Edits to a minibinder against a Nocardia integrative and conjugative element protein

The starting design is a 67-residue minibinder that rests its first two helices, and the loop between them, against a helix of its target, a Nocardia integrative and conjugative element protein (TIGR02256 family), or possibly one domain of it.

Target: MTYRINNTAIETIAKTAQQSRDGLETGGILLGIDHSGDVLITSAGTPGPNARRASHSFHRDLDHANQLSTLAWHTDGSQWIGEWHTHPSQDLRPSELDLTSYLRHVHDPELRLDRFIAIIVGLTAQQNVRMQTWIVTRTHVRSASLLISEADPH

Starting design: GKNFSDSDLWLAILIYLAPIFEGSDEELVEEIERIQKEDPYVQDLINQGVSPNEIAKKVFERYKKRQ

Here is the predicted structure of the unmutated complex.
Amino acid sequence: MTYRINNTAIETIAKTAQQSRDGLETGGILLGIDHSGDVLITSAGTPGPNARRASHSFHRDLDHANQLSTLAWHTDGSQWIGEWHTHPSQDLRPSELDLTSYLRHVHDPELRLDRFIAIIVGLTAQQNVRMQTWIVTRTHVRSASLLISEADPH
Amino acid sequence: GKNFSDSDLWLAILIYLAPIFEGSDEELVEEIERIQKEDPYVQDLINQGVSPNEIAKKVFERYKKRQ
């Protein structure tokens, strides 16, 4: 399994995180393509106007996320494969509630996900963006490194 | 990457209970914390030195019988 991410997804995450200065979590969905053995994160969503943001939680704007998912599918076949959000504490581990939600997503028969991908983001006082990727399956939670995809024609 | 640790009882219980728990995500988080900290059955297993994964399996079997 390799996990790759387009630069545009990284730029959206970084810009959105850097604009969030109020101590509240921000985030969005991850869109991509899961080809047996390879995952490519093609884009990252913004939070949307109705996202519920708190100091220790983030709940996506469902209508905004659905709109982004529909556009991604029509653009390049990308699907909802995960989520990202910031931790103002800079602890890049998912919370217990995060892990519970992710694990229950992979057990949801309507979603048909073999894995849920989470990117937890921290922003230093110097505005440097730090990211950690987590892979959640039905039986395992592990960290993973992302490779930047710069030349993939698909 | 970071592997699941045998000392991480909370995560082991979550992995076993997630597919069968009928409450909200918040209720599951609270229940696992209660099991880990307050359940005499689990405390006895911890004191016996049973591994986190084996404890979680035993908790899972108790939950299946209650349903």

The binder's first helix covers target Leu99, Thr100 and Leu103, its second lies along Glu96, Leu97 and Thr100, and the connecting loop hydrogen-bonds to Arg104. All structures and outcomes are computed, and no experiment supports them. Each candidate is compared with its parent, the best design so far.

1. With histidine in place of binder Leu14, predicted affinity falls sharply. Leu14, in the first helix, nestles against target Leu99, Thr100 and Leu103, whereas the candidate has no reliable pose. A polar ring probably suits this largely nonpolar patch poorly.

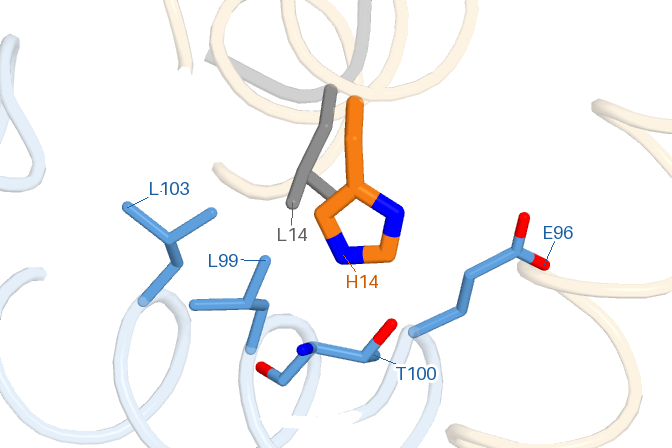
Histidine in place of Leu14 near Glu96, Leu99, Thr100 and Leu103, with the old side chain gray, the new one orange and target residues blue. These views use one predicted model apiece and draw its polar contacts as dashes; the text counts only contacts that most of the models share.

2. Isoleucine in place of binder Val29 is expected to reduce affinity. This second-helix position keeps target Glu96 and Leu97 but loses Thr100. Binder Ala18 also leaves Leu103, although Phe4 gains a backbone hydrogen bond to Arg93. The extra carbon may shift the helices slightly.

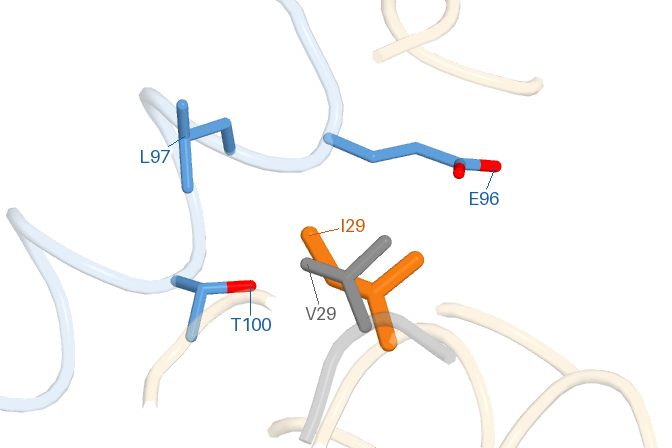
Isoleucine in place of Val29, with target Glu96, Leu97 and Thr100.

3. For tyrosine in place of binder Leu14, the predicted effect is strongly negative. Leucine's fit against target Leu99, Thr100 and Leu103 gives way to an uncertain pose. Either the ring's bulk or its hydroxyl could be responsible.

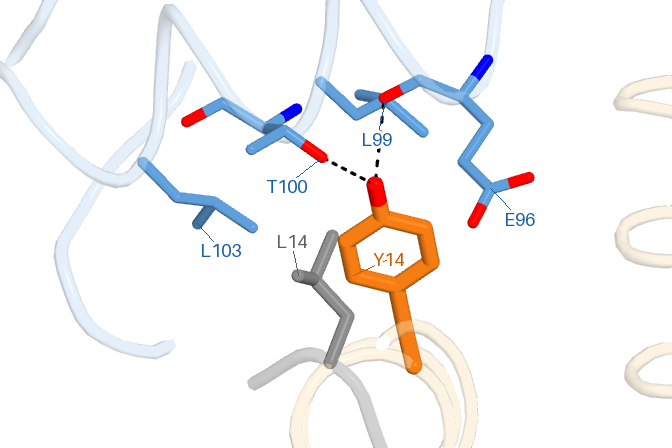
Tyrosine in place of Leu14, with target Glu96, Leu99, Thr100 and Leu103.

4. With phenylalanine in place of binder Trp10, the modelled interface improves. The smaller first-helix ring keeps target Glu96 and gives up Leu99, while binder Glu33 comes to rest against Glu96. The helices may seat more closely, though the contacts do not clearly explain the gain. This candidate becomes the parent.

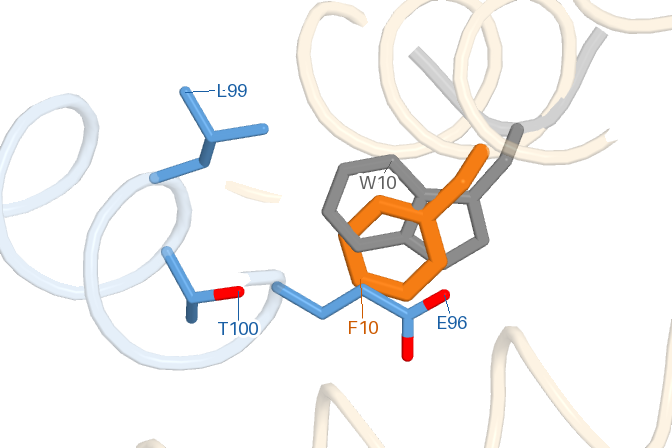
Phenylalanine in place of Trp10, with target Glu96, Leu99 and Thr100.

5. Phenylalanine in place of binder Leu14 is expected to reduce affinity greatly. Again no dependable pose emerges. Since even a nonpolar ring fares badly, the space beside target Leu99, Thr100 and Leu103 probably selects for leucine's shape.

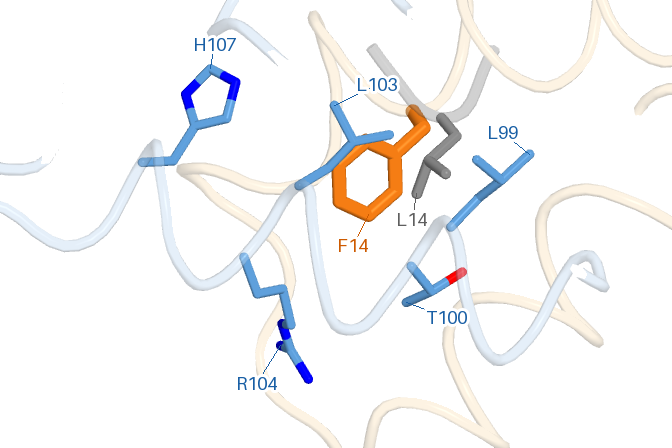
Phenylalanine in place of Leu14, with target Leu99, Thr100, Leu103, Arg104 and His107.

6. With tyrosine in place of binder Phe21 and aspartate in place of Leu28, the modelled interface deteriorates severely. In the parent, the loop backbone at Phe21 bonds to target Arg104, and Leu28 in the second helix touches Thr100. The candidate cannot be placed with confidence, and this pairing alone does not separate the edits.

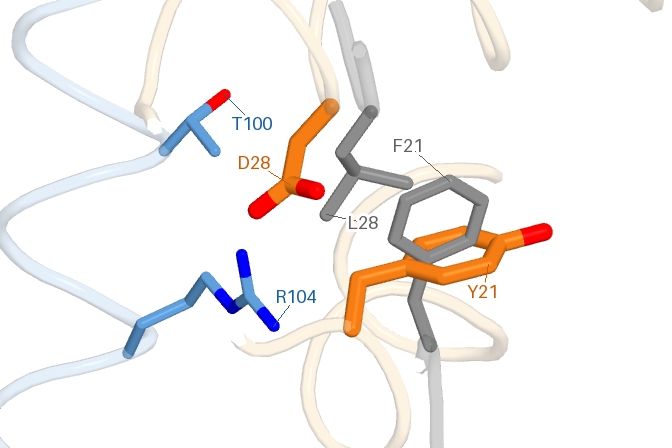
Aspartate in place of Leu28 and tyrosine in place of Phe21, laid onto the parent's pose, with target Thr100 and Arg104.

7. Tyrosine in place of binder Phe21, alone, leaves predicted affinity about level. The hydrogen bond to target Arg104 survives, as suits a bond made by the backbone. This implicates Asp28 in the previous result. The parent keeps Phe21.

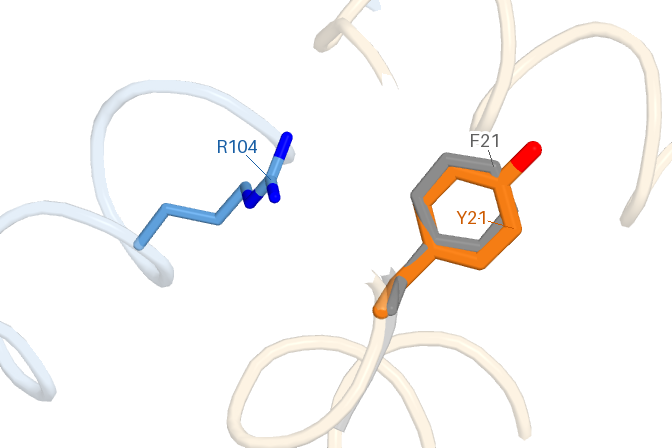
Tyrosine in place of Phe21, with target Arg104.

8. With methionine in place of binder Phe10 and arginine in place of Ala18, predicted affinity falls steeply. Met10 still touches target Glu96. Where Ala18 in the first helix only grazes Leu103, Arg104 and His107, arginine presses against them and hydrogen-bonds to the Thr100 backbone. However, it brings positive charge beside Arg104, which loses its bonds to binder Phe21, Gly23 and Ser24. Either edit could contribute.

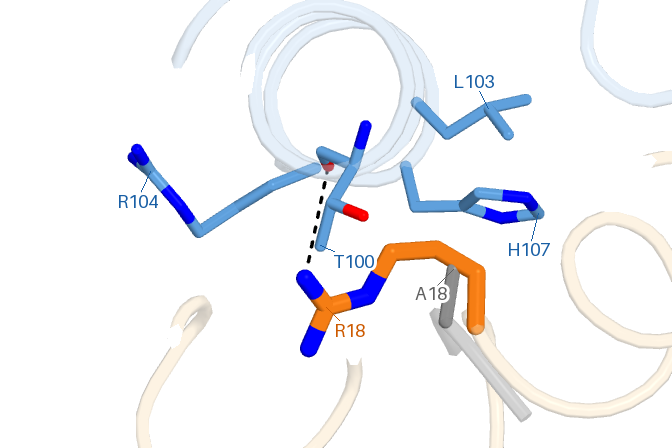
Arginine in place of Ala18, with target Thr100, Leu103, Arg104 and His107.

9. The predicted effect of threonine in place of binder Val29 is roughly neutral. Similar in size to valine, it keeps target Glu96 and Leu97 and hydrogen-bonds to Thr100. Binder Ala18 and Leu28 gain contact with Arg104, while Ser24 loses its bond there and Ile15 leaves Leu103. These shifts appear to cancel, and Val29 stays.

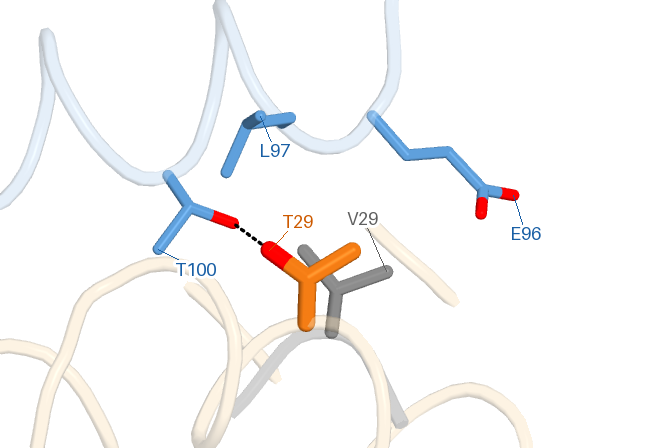
Threonine in place of Val29, with target Glu96, Leu97 and Thr100.

10. Methionine in place of binder Phe10, alone, has a strongly negative predicted effect. It still meets target Glu96, but binder Ser24 loses Arg104, Val29 loses Thr100 and Glu33 draws back from Glu96. A rigid ring may brace the interface better than a flexible chain. This edit could account for candidate 8, leaving the effect of Arg18 unresolved.

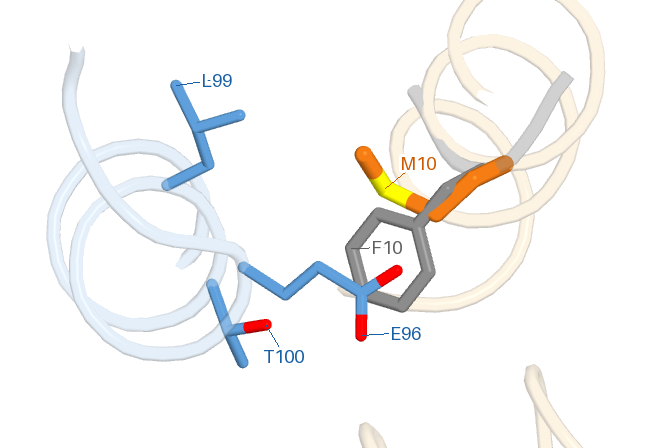
Methionine in place of Phe10, with target Glu96, Leu99 and Thr100.

11. With tyrosine in place of binder Asp25, predicted affinity drops far below the parent's. Asp25, early in the second helix, touches target Thr100 and Ser101 and forms a salt bridge with Arg104. Tyr25 appears in a different pose, against target Ile10, Val129, Arg130 and Met131, bonding to the backbones of Val129 and Leu146. The lost charge pair probably helps anchor the original pose.

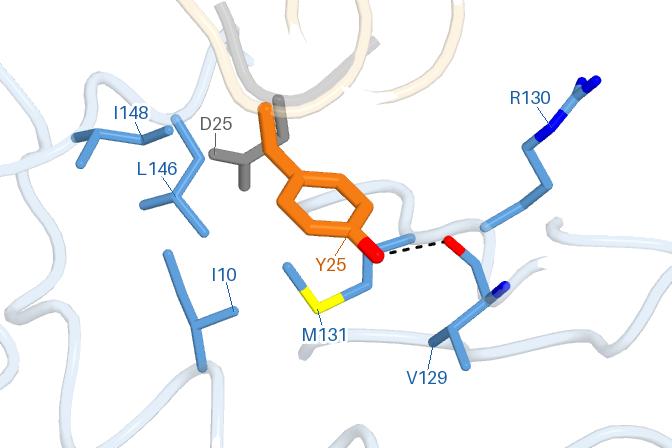
Tyrosine in place of Asp25, with the old binder laid onto the new pose beside target Ile10, Val129, Arg130, Met131, Leu146 and Ile148.

12. Lysine in place of binder Glu33 leaves the modelled interface about as good as before. At this second-helix position, a like-charge contact with target Glu96 becomes a salt bridge. The contacts do not explain why this brings no gain, and the edit is not kept.

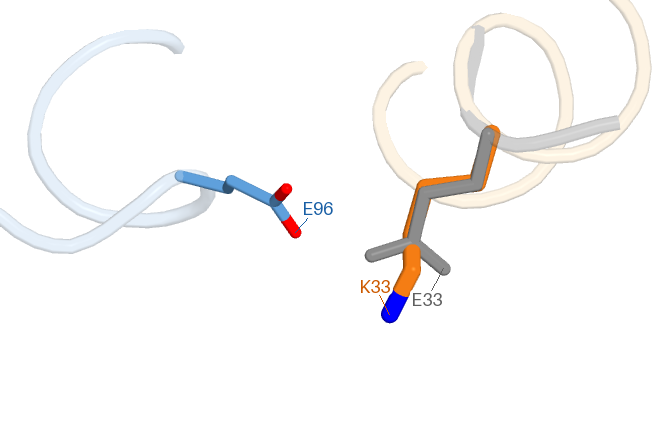
Lysine in place of Glu33, with target Glu96.

13. Glutamine in place of binder Pro19, together with glutamate in place of Leu28, is expected to reduce affinity substantially. Loop position 19 still touches target His107, and Glu28 keeps Thr100 while adding a salt bridge to Arg104. Yet binder Ile15 leaves Leu103 and Phe21 loses its bond to Arg104. Losing proline's rigidity or leucine's nonpolar bulk could each be the cause.

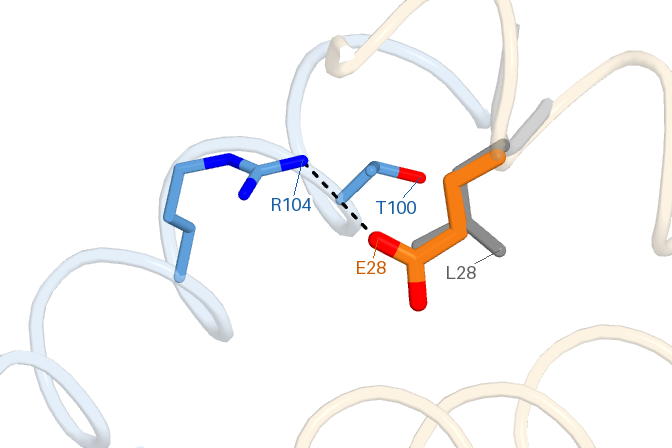
Glutamate in place of Leu28, with target Thr100 and Arg104.

14. With asparagine in place of binder Leu28, the modelled interface deteriorates markedly. The pose changes, taking this position from target Thr100 to hydrogen bonds with Thr139 and His140. A small polar side chain seems unable to maintain the original seating.

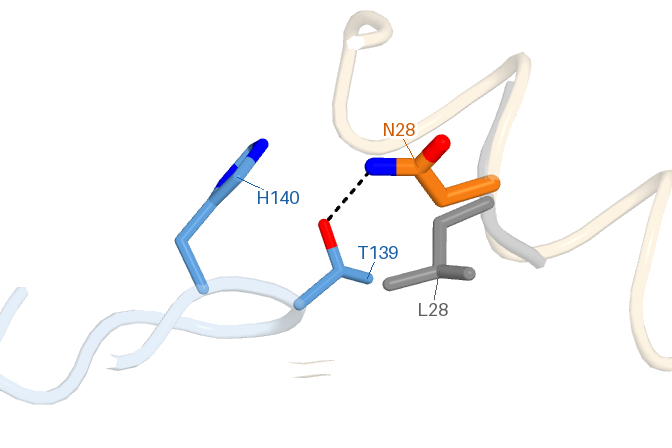
Asparagine in place of Leu28, with the old binder laid onto the new pose beside target Thr139 and His140.

15. For tyrosine in place of binder Leu28, predicted affinity falls heavily. The ring keeps target Thr100 and reaches Arg104, and binder Ala18 gains His107, while Glu33 slips off Glu96. These contacts hardly explain so large a loss, but the edits at position 28 together suggest that both leucine's shape and its nonpolar character matter.

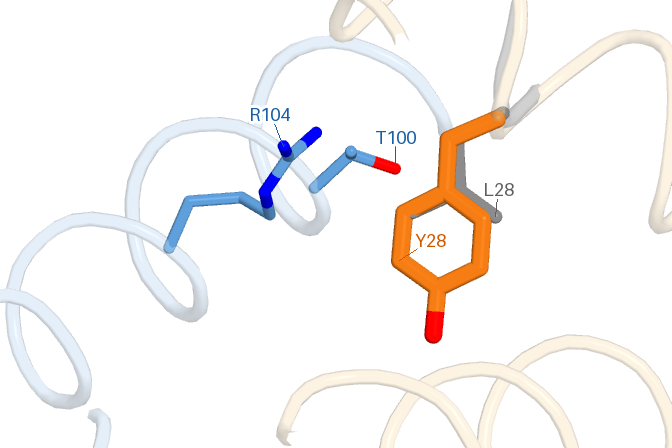
Tyrosine in place of Leu28, with target Thr100 and Arg104.

16. With glutamine in place of binder Glu33 and methionine in place of Ile35, predicted affinity rises. Gln33 replaces the like-charge contact with a hydrogen bond to target Glu96. Position 35, also in the second helix, makes no lasting target contact before or after. Relief of repulsion is plausible, but lysine also removes it without a gain, so neither edit can take sole credit. Both are kept.

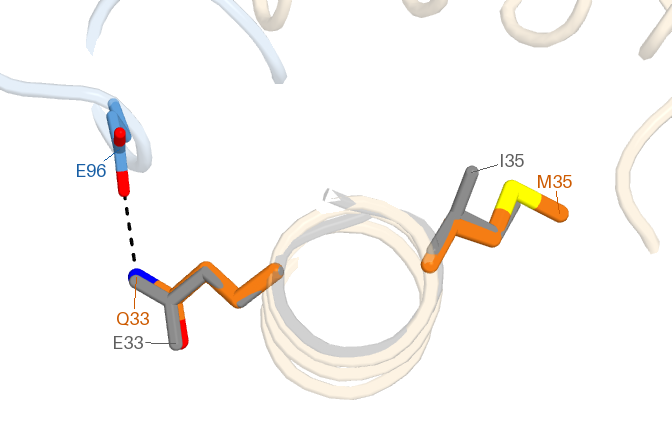
Glutamine in place of Glu33 and methionine in place of Ile35, with target Glu96.

Candidate 16 is the best design overall, carrying Phe10, Gln33 and Met35. Its interface is confidently predicted and improves on that of the starting design.

Final design: GKNFSDSDLFLAILIYLAPIFEGSDEELVEEIQRMQKEDPYVQDLINQGVSPNEIAKKVFERYKKRQ

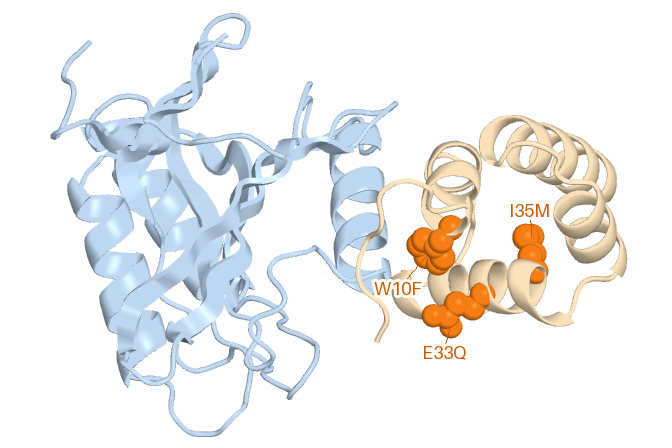
The final complex, with the target pale blue, the binder pale orange and side chains that differ from the start as orange spheres.

The predictions favor a binder that fits closely along the target helix from Glu96 to His107. Binder Leu14 covers Leu99, Thr100 and Leu103, Leu28 meets Thr100, and Asp25 pairs with Arg104, which also bonds to the loop backbone at positions 21, 23 and 24. Binder Phe4, Leu11 and Ile15 extend the nonpolar surface toward target Trp134, Val141 and Thr139, though they are untested by edits.

Near target Glu96, the predictions prefer phenylalanine at binder position 10, a small branched valine or threonine at 29, and neutral glutamine at 33, tested only alongside Met35. Position 21 accepts phenylalanine or tyrosine. They disfavor rings at 14, polar, acidic or aromatic replacements at 28, methionine at 10, isoleucine at 29 and tyrosine at 25. An added salt bridge does not by itself raise predicted affinity here, and preserving the close nonpolar fit and the bonds around Arg104 appears to matter more.